Antibody Fv design against a Cytophagales XRE-family transcriptional regulator

The target is a transcriptional regulator from Cytophagales with an XRE-family helix-turn-helix domain, and the sequence used may be just one domain of the protein.

Target sequence: MYIGSKLRKLRDQRRISTREIADKAGIAQSTYLDWEQDKTSPRLKNFAKLAEAFQLSPKELMDYLLDGKGEETLRS

Starting Fv: VH: QVQLQQSGAELVKPGASVKISCKASGVTFTKYYMNWVKQRPGKGLEWIGQIYPENGKTNYNGKFKGKATLTADKSSSTAYMQLSSLSSEDSAVYFCARMYERRGLYFMDYWGQGTSVTVSS VL: DIQMTQTTSSLSASLGDRVTISCRASQDTGDYLNWYQQKPDGTVKLLIYYVFFPASGVPSRFSGSGSGTDYSLTISNLEQEDIATYFCQQYKQPPYTFGGGTKLEIK

Computed backbone of the complex, before any changes:
């Protein structure tokens, strides 16, 4: 799962640091940084912790990460 | 709404070839792999392969290399699968399905109605 | 290749029951696992993606769980329309393999 850019954008919109969001999620900052860099992906257990830290449900976070889900746009 | 309309049932003889079609509507706004799936009676589903209609790139299940050939026509929004050298083991229902892909998540979110192929001697 | 096994091929239950359909992978799927529903008329639809997340329009009585090699689909409060065959599918790597299916019937 390649979500790093969406995570960074979500965090920037909330004006919080990588350390702050990692602390809120109970996740090592280096682990969170790896996710933002697409070096690794969160597993579902950590996904739920991350969603809570962003004050989102897991479904809301997934919907945000897949922004444009079911998008039916023409490519010209 | 995305709709996938497949061609009608086929009754064919052993050794022949058949080409089934899958016409998409509502997918003209985005590019997606079109997948093909086989279901024999009382059997599970088998992934055959996929085609990216924009450039014709294909990926096949090795089990179906030499059996299935996938093509696409962008101007008609139609994907095709040709099955060659038909035998009784090729008697099945064949589905096309759009593979939604975003950020490394893949799922077949829209399926055609299926095309029955019956190989009889 | 990753092999997907649904050891229960057929399952019979009553309306209102809670049923659980199991799926096992021959190796870790990395949580790259989906569930599909095939109705008796042969139509197929996506039910659950990425182990847990319902597709659009899927009733809340459907839920997915599991990780690694062991996954489950649970249907609470079984309804007549839930008569179908249920397939798990991994997409960690090609070929994208399906389980053998579990046919759910109402007593």

The site joins the target's N-terminus (M1 to K6), the S41 to R43 loop and the helical residues L44, F47, P58, K59, M62, D63, L65 and L66. Numbering is sequential along each chain. Every structure and binding effect here is a computational prediction, not a measurement. Each trial modifies the incumbent, the best design so far.

Trial 1. Heavy-chain V27S with light-chain V51H/F52H is much less likely to bind, by the model. Light-chain V51 rests against target L44 and F52 grazes P58, while heavy-chain V27 makes no lasting contact. The variant has no reliable pose. Polar histidines may suit this hydrophobic patch poorly, though the three replacements cannot be separated.

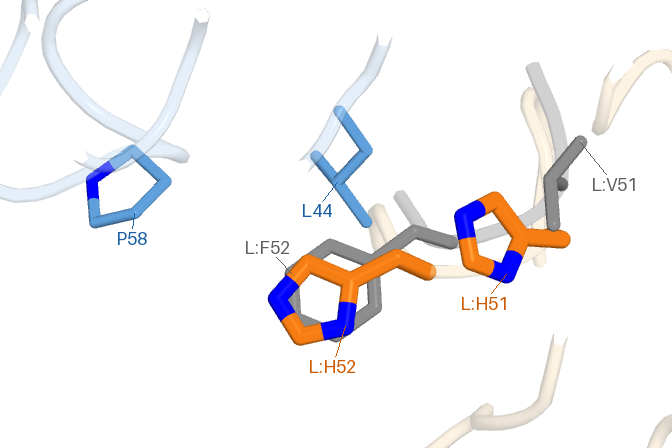
Light-chain V51H/F52H beside target L44 and P58, with old side chains gray, new ones orange and target residues blue. Dashes in these pictures mark polar contacts in a single prediction; the text goes by what most predictions agree on, which may be fewer bonds.

Trial 2. Heavy-chain F29S/R103P is expected to reduce affinity sharply. R103, in CDR-H3, hydrogen-bonds to the backbone of target Y2 and L65 and lies against Y2, I3 and K6, despite sharing the charge of K6. Proline has neither its reach nor a backbone NH, which may explain why no dependable pose remains. F29 is off the interface but could support its loop.

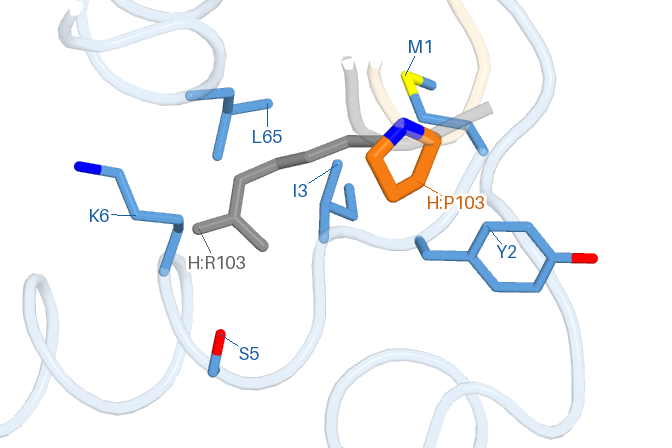
Heavy-chain R103P overlaid on the earlier pose, near target Y2, I3, K6 and L65.

Trial 3. Heavy-chain F29S/R102L/R103P also makes binding far less likely in the model. R102 lies against target L66 and hydrogen-bonds to its backbone. Leucine could keep the packing but offers no side-chain donor, and adding it to the previous pair restores no credible pose.

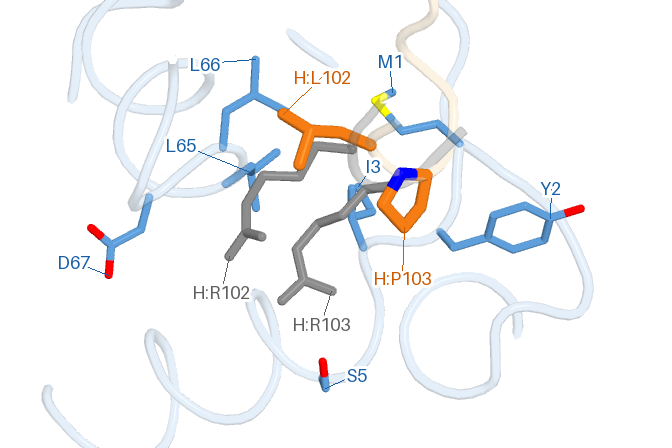
Heavy-chain R102L/R103P overlaid on the earlier pose, near target Y2, L65, L66 and D67.

Trial 4. Heavy-chain L105W brings a large drop in predicted affinity. L105 nestles against target M1, M62 and L66, and with tryptophan the complex cannot be placed confidently. The indole is probably too bulky for that space.

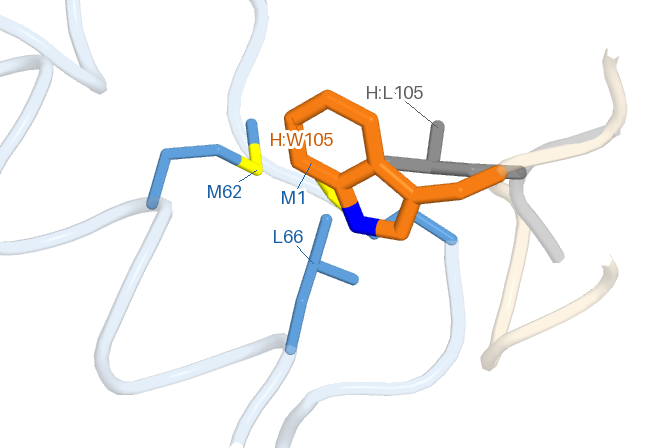
Heavy-chain L105W overlaid on the earlier pose, with target M1, M62 and L66.

Trial 5. With heavy-chain Y52W/L105Y, the model again finds binding much less likely. Y52 has no persistent target contact, so suspicion falls on the ring introduced among target M1, M62 and L66. No trustworthy pose is available to confirm this.

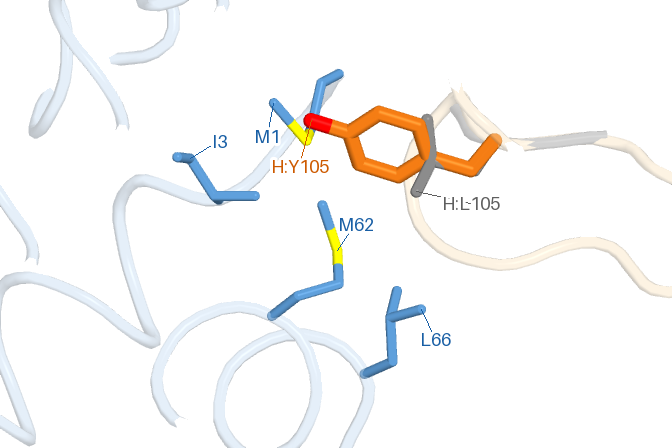
Heavy-chain L105Y overlaid on the earlier pose, with target M1, I3, M62 and L66.

Trial 6. Heavy-chain G26E with light-chain Y32S leaves expected affinity about the same, and the incumbent stays. Serine loses the hydrogen bond from Y32 to the target M1 backbone, and the pose moves. Heavy-chain position 26 stays clear of the target. That hydrogen bond appears dispensable here.

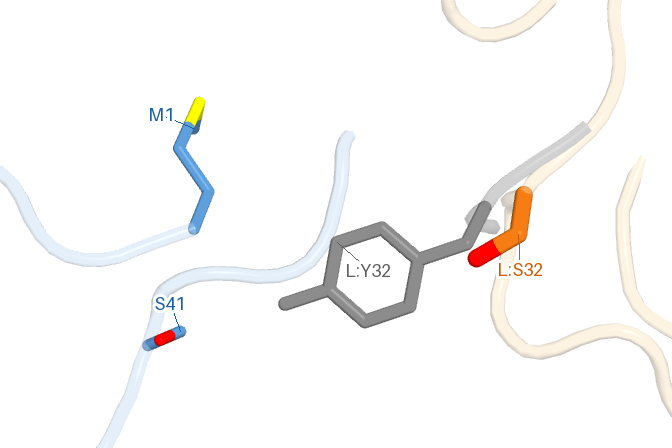
Light-chain Y32S with target M1 and S41.

Trial 7. Heavy-chain L105F with light-chain F53Y is predicted to weaken binding greatly. F53, in CDR-L2, covers target L44, F47, P58, K59 and M62, a largely nonpolar surface where a hydroxyl could be costly to bury. Still, this is the third aromatic at heavy-chain 105 to come without a convincing pose, so crowding there may be enough.

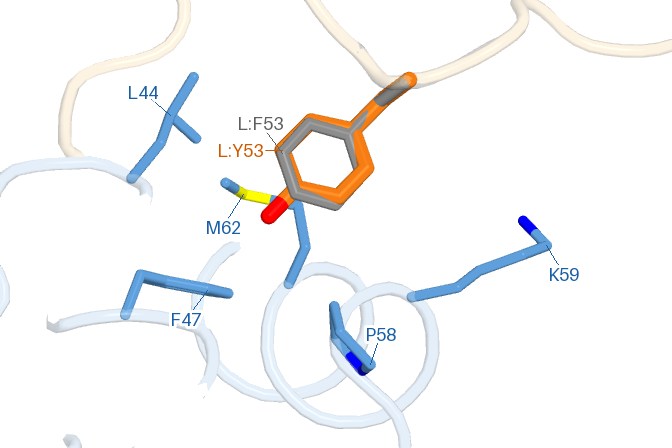
Light-chain F53Y overlaid on the earlier pose, with target L44, F47, P58, K59 and M62.

Trial 8. Light-chain Y49D is far less likely to bind, by the model. This framework tyrosine leans on target M62 and L66, and the variant yields no reliable pose. Aspartate presumably removes that cover and puts a negative charge beside hydrophobic residues and target D63.

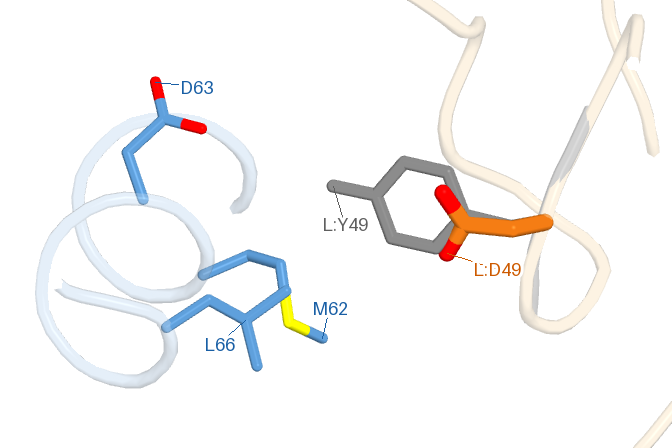
Light-chain Y49D overlaid on the earlier pose, with target M62, D63 and L66.

Trial 9. Heavy-chain G104A is expected to reduce affinity severely. G104 only brushes target M1 and Y2, yet one added methyl leaves the pose uncertain. There may be no room for it, or CDR-H3 may need a backbone conformation that favors glycine.

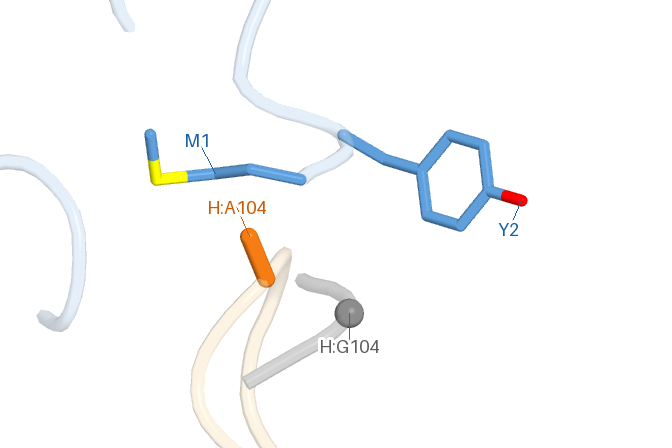
Heavy-chain G104A overlaid on the earlier pose, with target M1 and Y2.

Trial 10. Predicted affinity is essentially unchanged by heavy-chain G26Y/T30H, which is not kept. Neither original residue holds a target contact. The new tyrosine just skims target T73 and the histidine gains nothing, consistent with both lying outside the main interface.

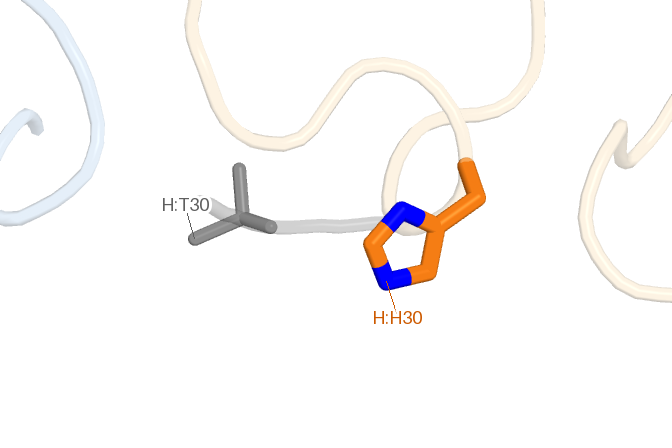
Heavy-chain T30H, with the old binder overlaid on the new pose and no target residue close enough to draw.

Trial 11. Heavy-chain R103S with light-chain D31N/Y49L makes binding much less likely, by the model. Serine cannot match the reach of R103 across target Y2, K6 and L65, and leucine offers M62 and L66 less surface than tyrosine. D31, which touches target L44, loses its charge. With no dependable pose, the blame cannot be divided.

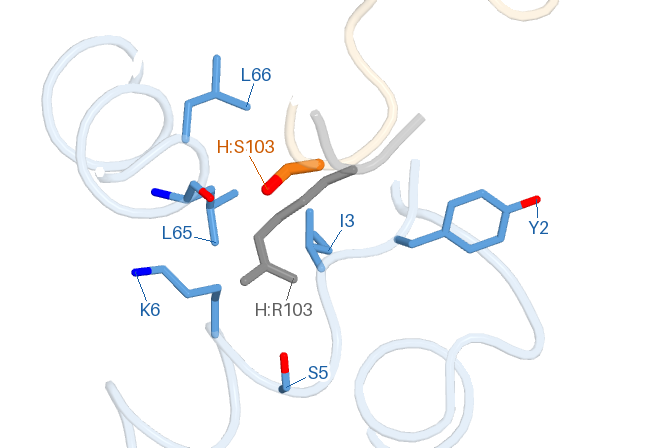
Heavy-chain R103S overlaid on the earlier pose, near target Y2, I3, K6 and L65.

Trial 12. Heavy-chain F29L/L105V with light-chain F53L is expected to enhance affinity and becomes the incumbent. Heavy-chain V105 keeps target M1 and L66 but gives up M62, and L29 remains off the interface. Light-chain L53 retains only K59 and M62, while neighboring F52 settles onto P58. Heavy-chain R103 leaves I3, and light-chain Y49 leaves M62. Smaller side chains may let the surfaces seat better, but these mostly lost contacts do not explain the gain, and no replacement is isolated.

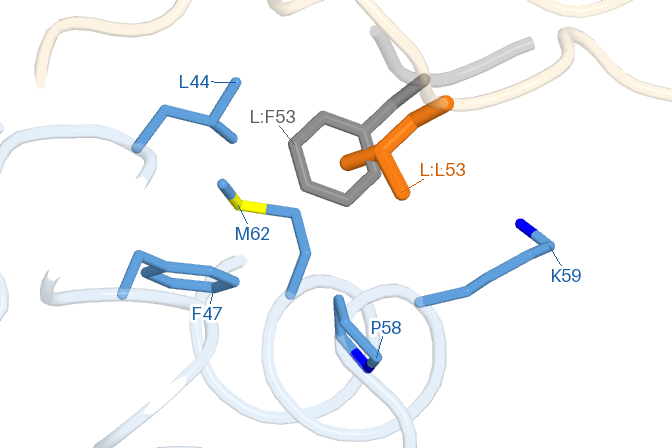
Light-chain F53L with target L44, F47, P58, K59 and M62.

Trial 13. Modelled affinity falls steeply with heavy-chain K31D/R103P. K31, which touches target L74 in the incumbent, reverses its charge, and proline again removes the arginine that bonds to Y2 and L65. No credible pose emerges. Every variant lacking R103 has fared this way, although each carries other replacements.

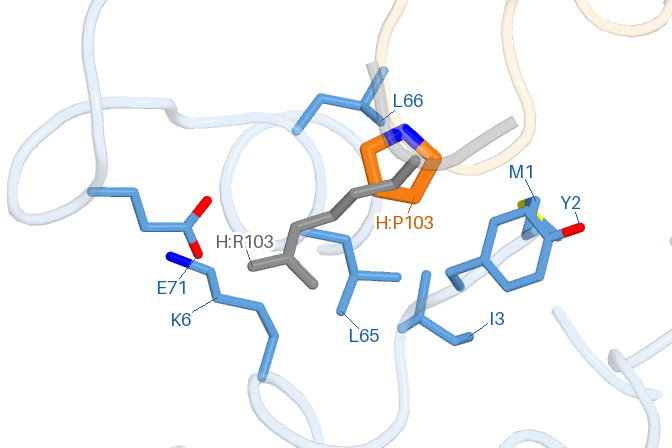
Heavy-chain R103P overlaid on the earlier pose, near target M1, Y2, K6 and L65.

Trial 14. Light-chain Y50F is more likely to bind, by the model, and is carried forward. The ring meets target M1, F47 and M62 both before and after, so the benefit plausibly comes from removing a hydroxyl from nonpolar surroundings. Elsewhere, light-chain Y32 gains a hydrogen bond to target S41, light-chain Y49 returns to M62, and heavy-chain R102 reaches D67.

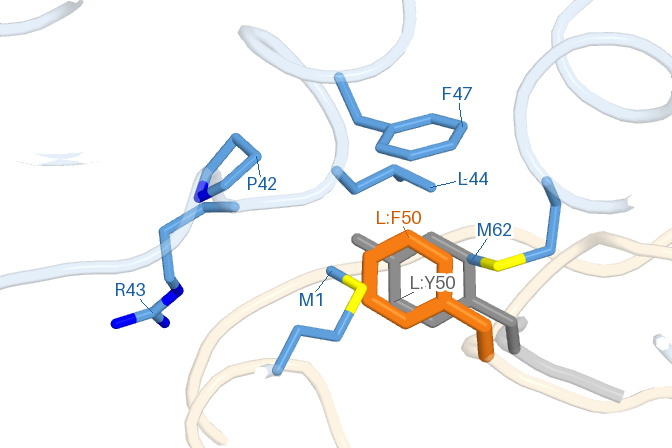
Light-chain Y50F with target M1, L44, F47 and M62.

Trial 15. Light-chain G30T/Y49W is expected to reduce affinity, so the incumbent stands. T30 presses on target R43, which glycine hardly reaches. W49 keeps M62 and adds L66, as does heavy-chain R103 for L66, but the tyrosine's hydrogen bond to K59 is gone. Also lost are light-chain Y32's bond to S41, light-chain D31's packing on R43 and heavy-chain R102's contact with D67. The new packing apparently fails to repay these losses.

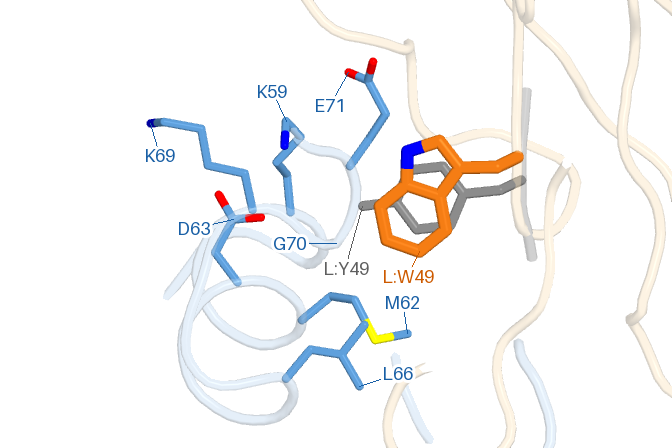
Light-chain Y49W with target K59, M62, D63 and L66.

Trial 16. By the model, light-chain L53V is less likely to bind. In the incumbent, L53 spans target P58, K59 and M62, whereas valine misses P58. Light-chain F52 picks up F47, seemingly without compensating. Valine is probably too short here.

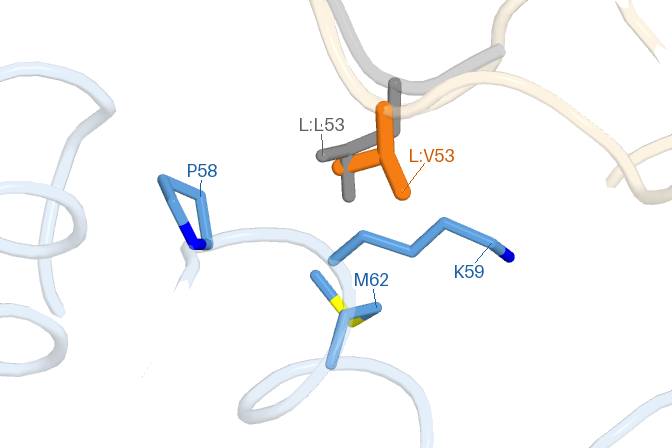
Light-chain L53V with target P58, K59 and M62.

Trial 17. Light-chain G30L/F52I is expected to enhance affinity greatly and takes over as the incumbent. L30 lies against target R43, I52 keeps the phenylalanine's contacts with L44 and P58, and the pose shifts. Leucine may suit the aliphatic stem of the arginine, and the smaller isoleucine may allow a closer fit. Threonine also reached R43 without an overall gain, so that contact alone is no guarantee, and the credit stays with the pair.

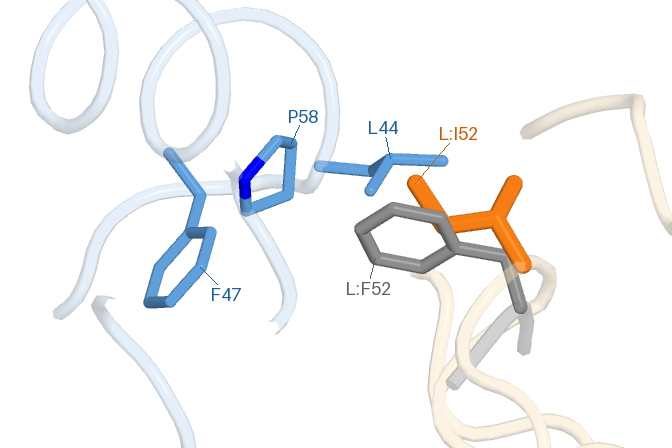
Light-chain F52I with target L44, F47 and P58.

The best design overall is that of trial 17, carrying heavy-chain F29L/L105V and light-chain G30L/Y50F/F52I/F53L. Its interface is modelled with confidence, and it is predicted to be far more likely to bind than the start.

Final Fv: VH: QVQLQQSGAELVKPGASVKISCKASGVTLTKYYMNWVKQRPGKGLEWIGQIYPENGKTNYNGKFKGKATLTADKSSSTAYMQLSSLSSEDSAVYFCARMYERRGVYFMDYWGQGTSVTVSS VL: DIQMTQTTSSLSASLGDRVTISCRASQDTLDYLNWYQQKPDGTVKLLIYFVILPASGVPSRFSGSGSGTDYSLTISNLEQEDIATYFCQQYKQPPYTFGGGTKLEIK

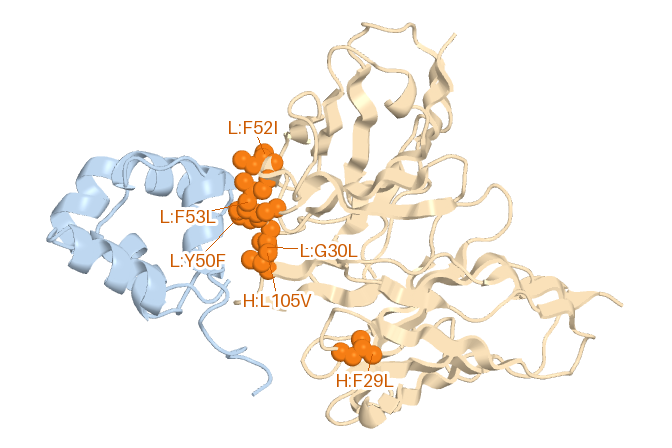
The final complex, with the target pale blue, the binder pale orange and side chains that differ from the start as orange spheres.

Against this target, the predictions favor closely fitted nonpolar cover for M1, L44, F47, P58, M62 and L66. Light-chain F50, V51, I52 and L53 supply most of it, with phenylalanine preferred to tyrosine at 50 and leucine to valine at 53. Heavy-chain 105 suits a modest aliphatic residue such as valine.

Polar contacts border this patch. Heavy-chain R103 hydrogen-bonds to target S5 and the backbone of Y2 and L65, with R102 resting on L66 and glycine favored at 104. Light-chain Y49 combines packing on M62 with a hydrogen bond to K59. Target R43 receives light-chain L30 and salt bridges from light-chain D28 and D31, though their separate contributions are untested.

The predictions argue against aromatics at heavy-chain 105, even alanine at heavy-chain 104, and aspartate at light-chain 49. Less certainly, since these come only in combinations, they disfavor losing heavy-chain R103, placing histidines at light-chain 51 and 52, or putting leucine or tryptophan at light-chain 49.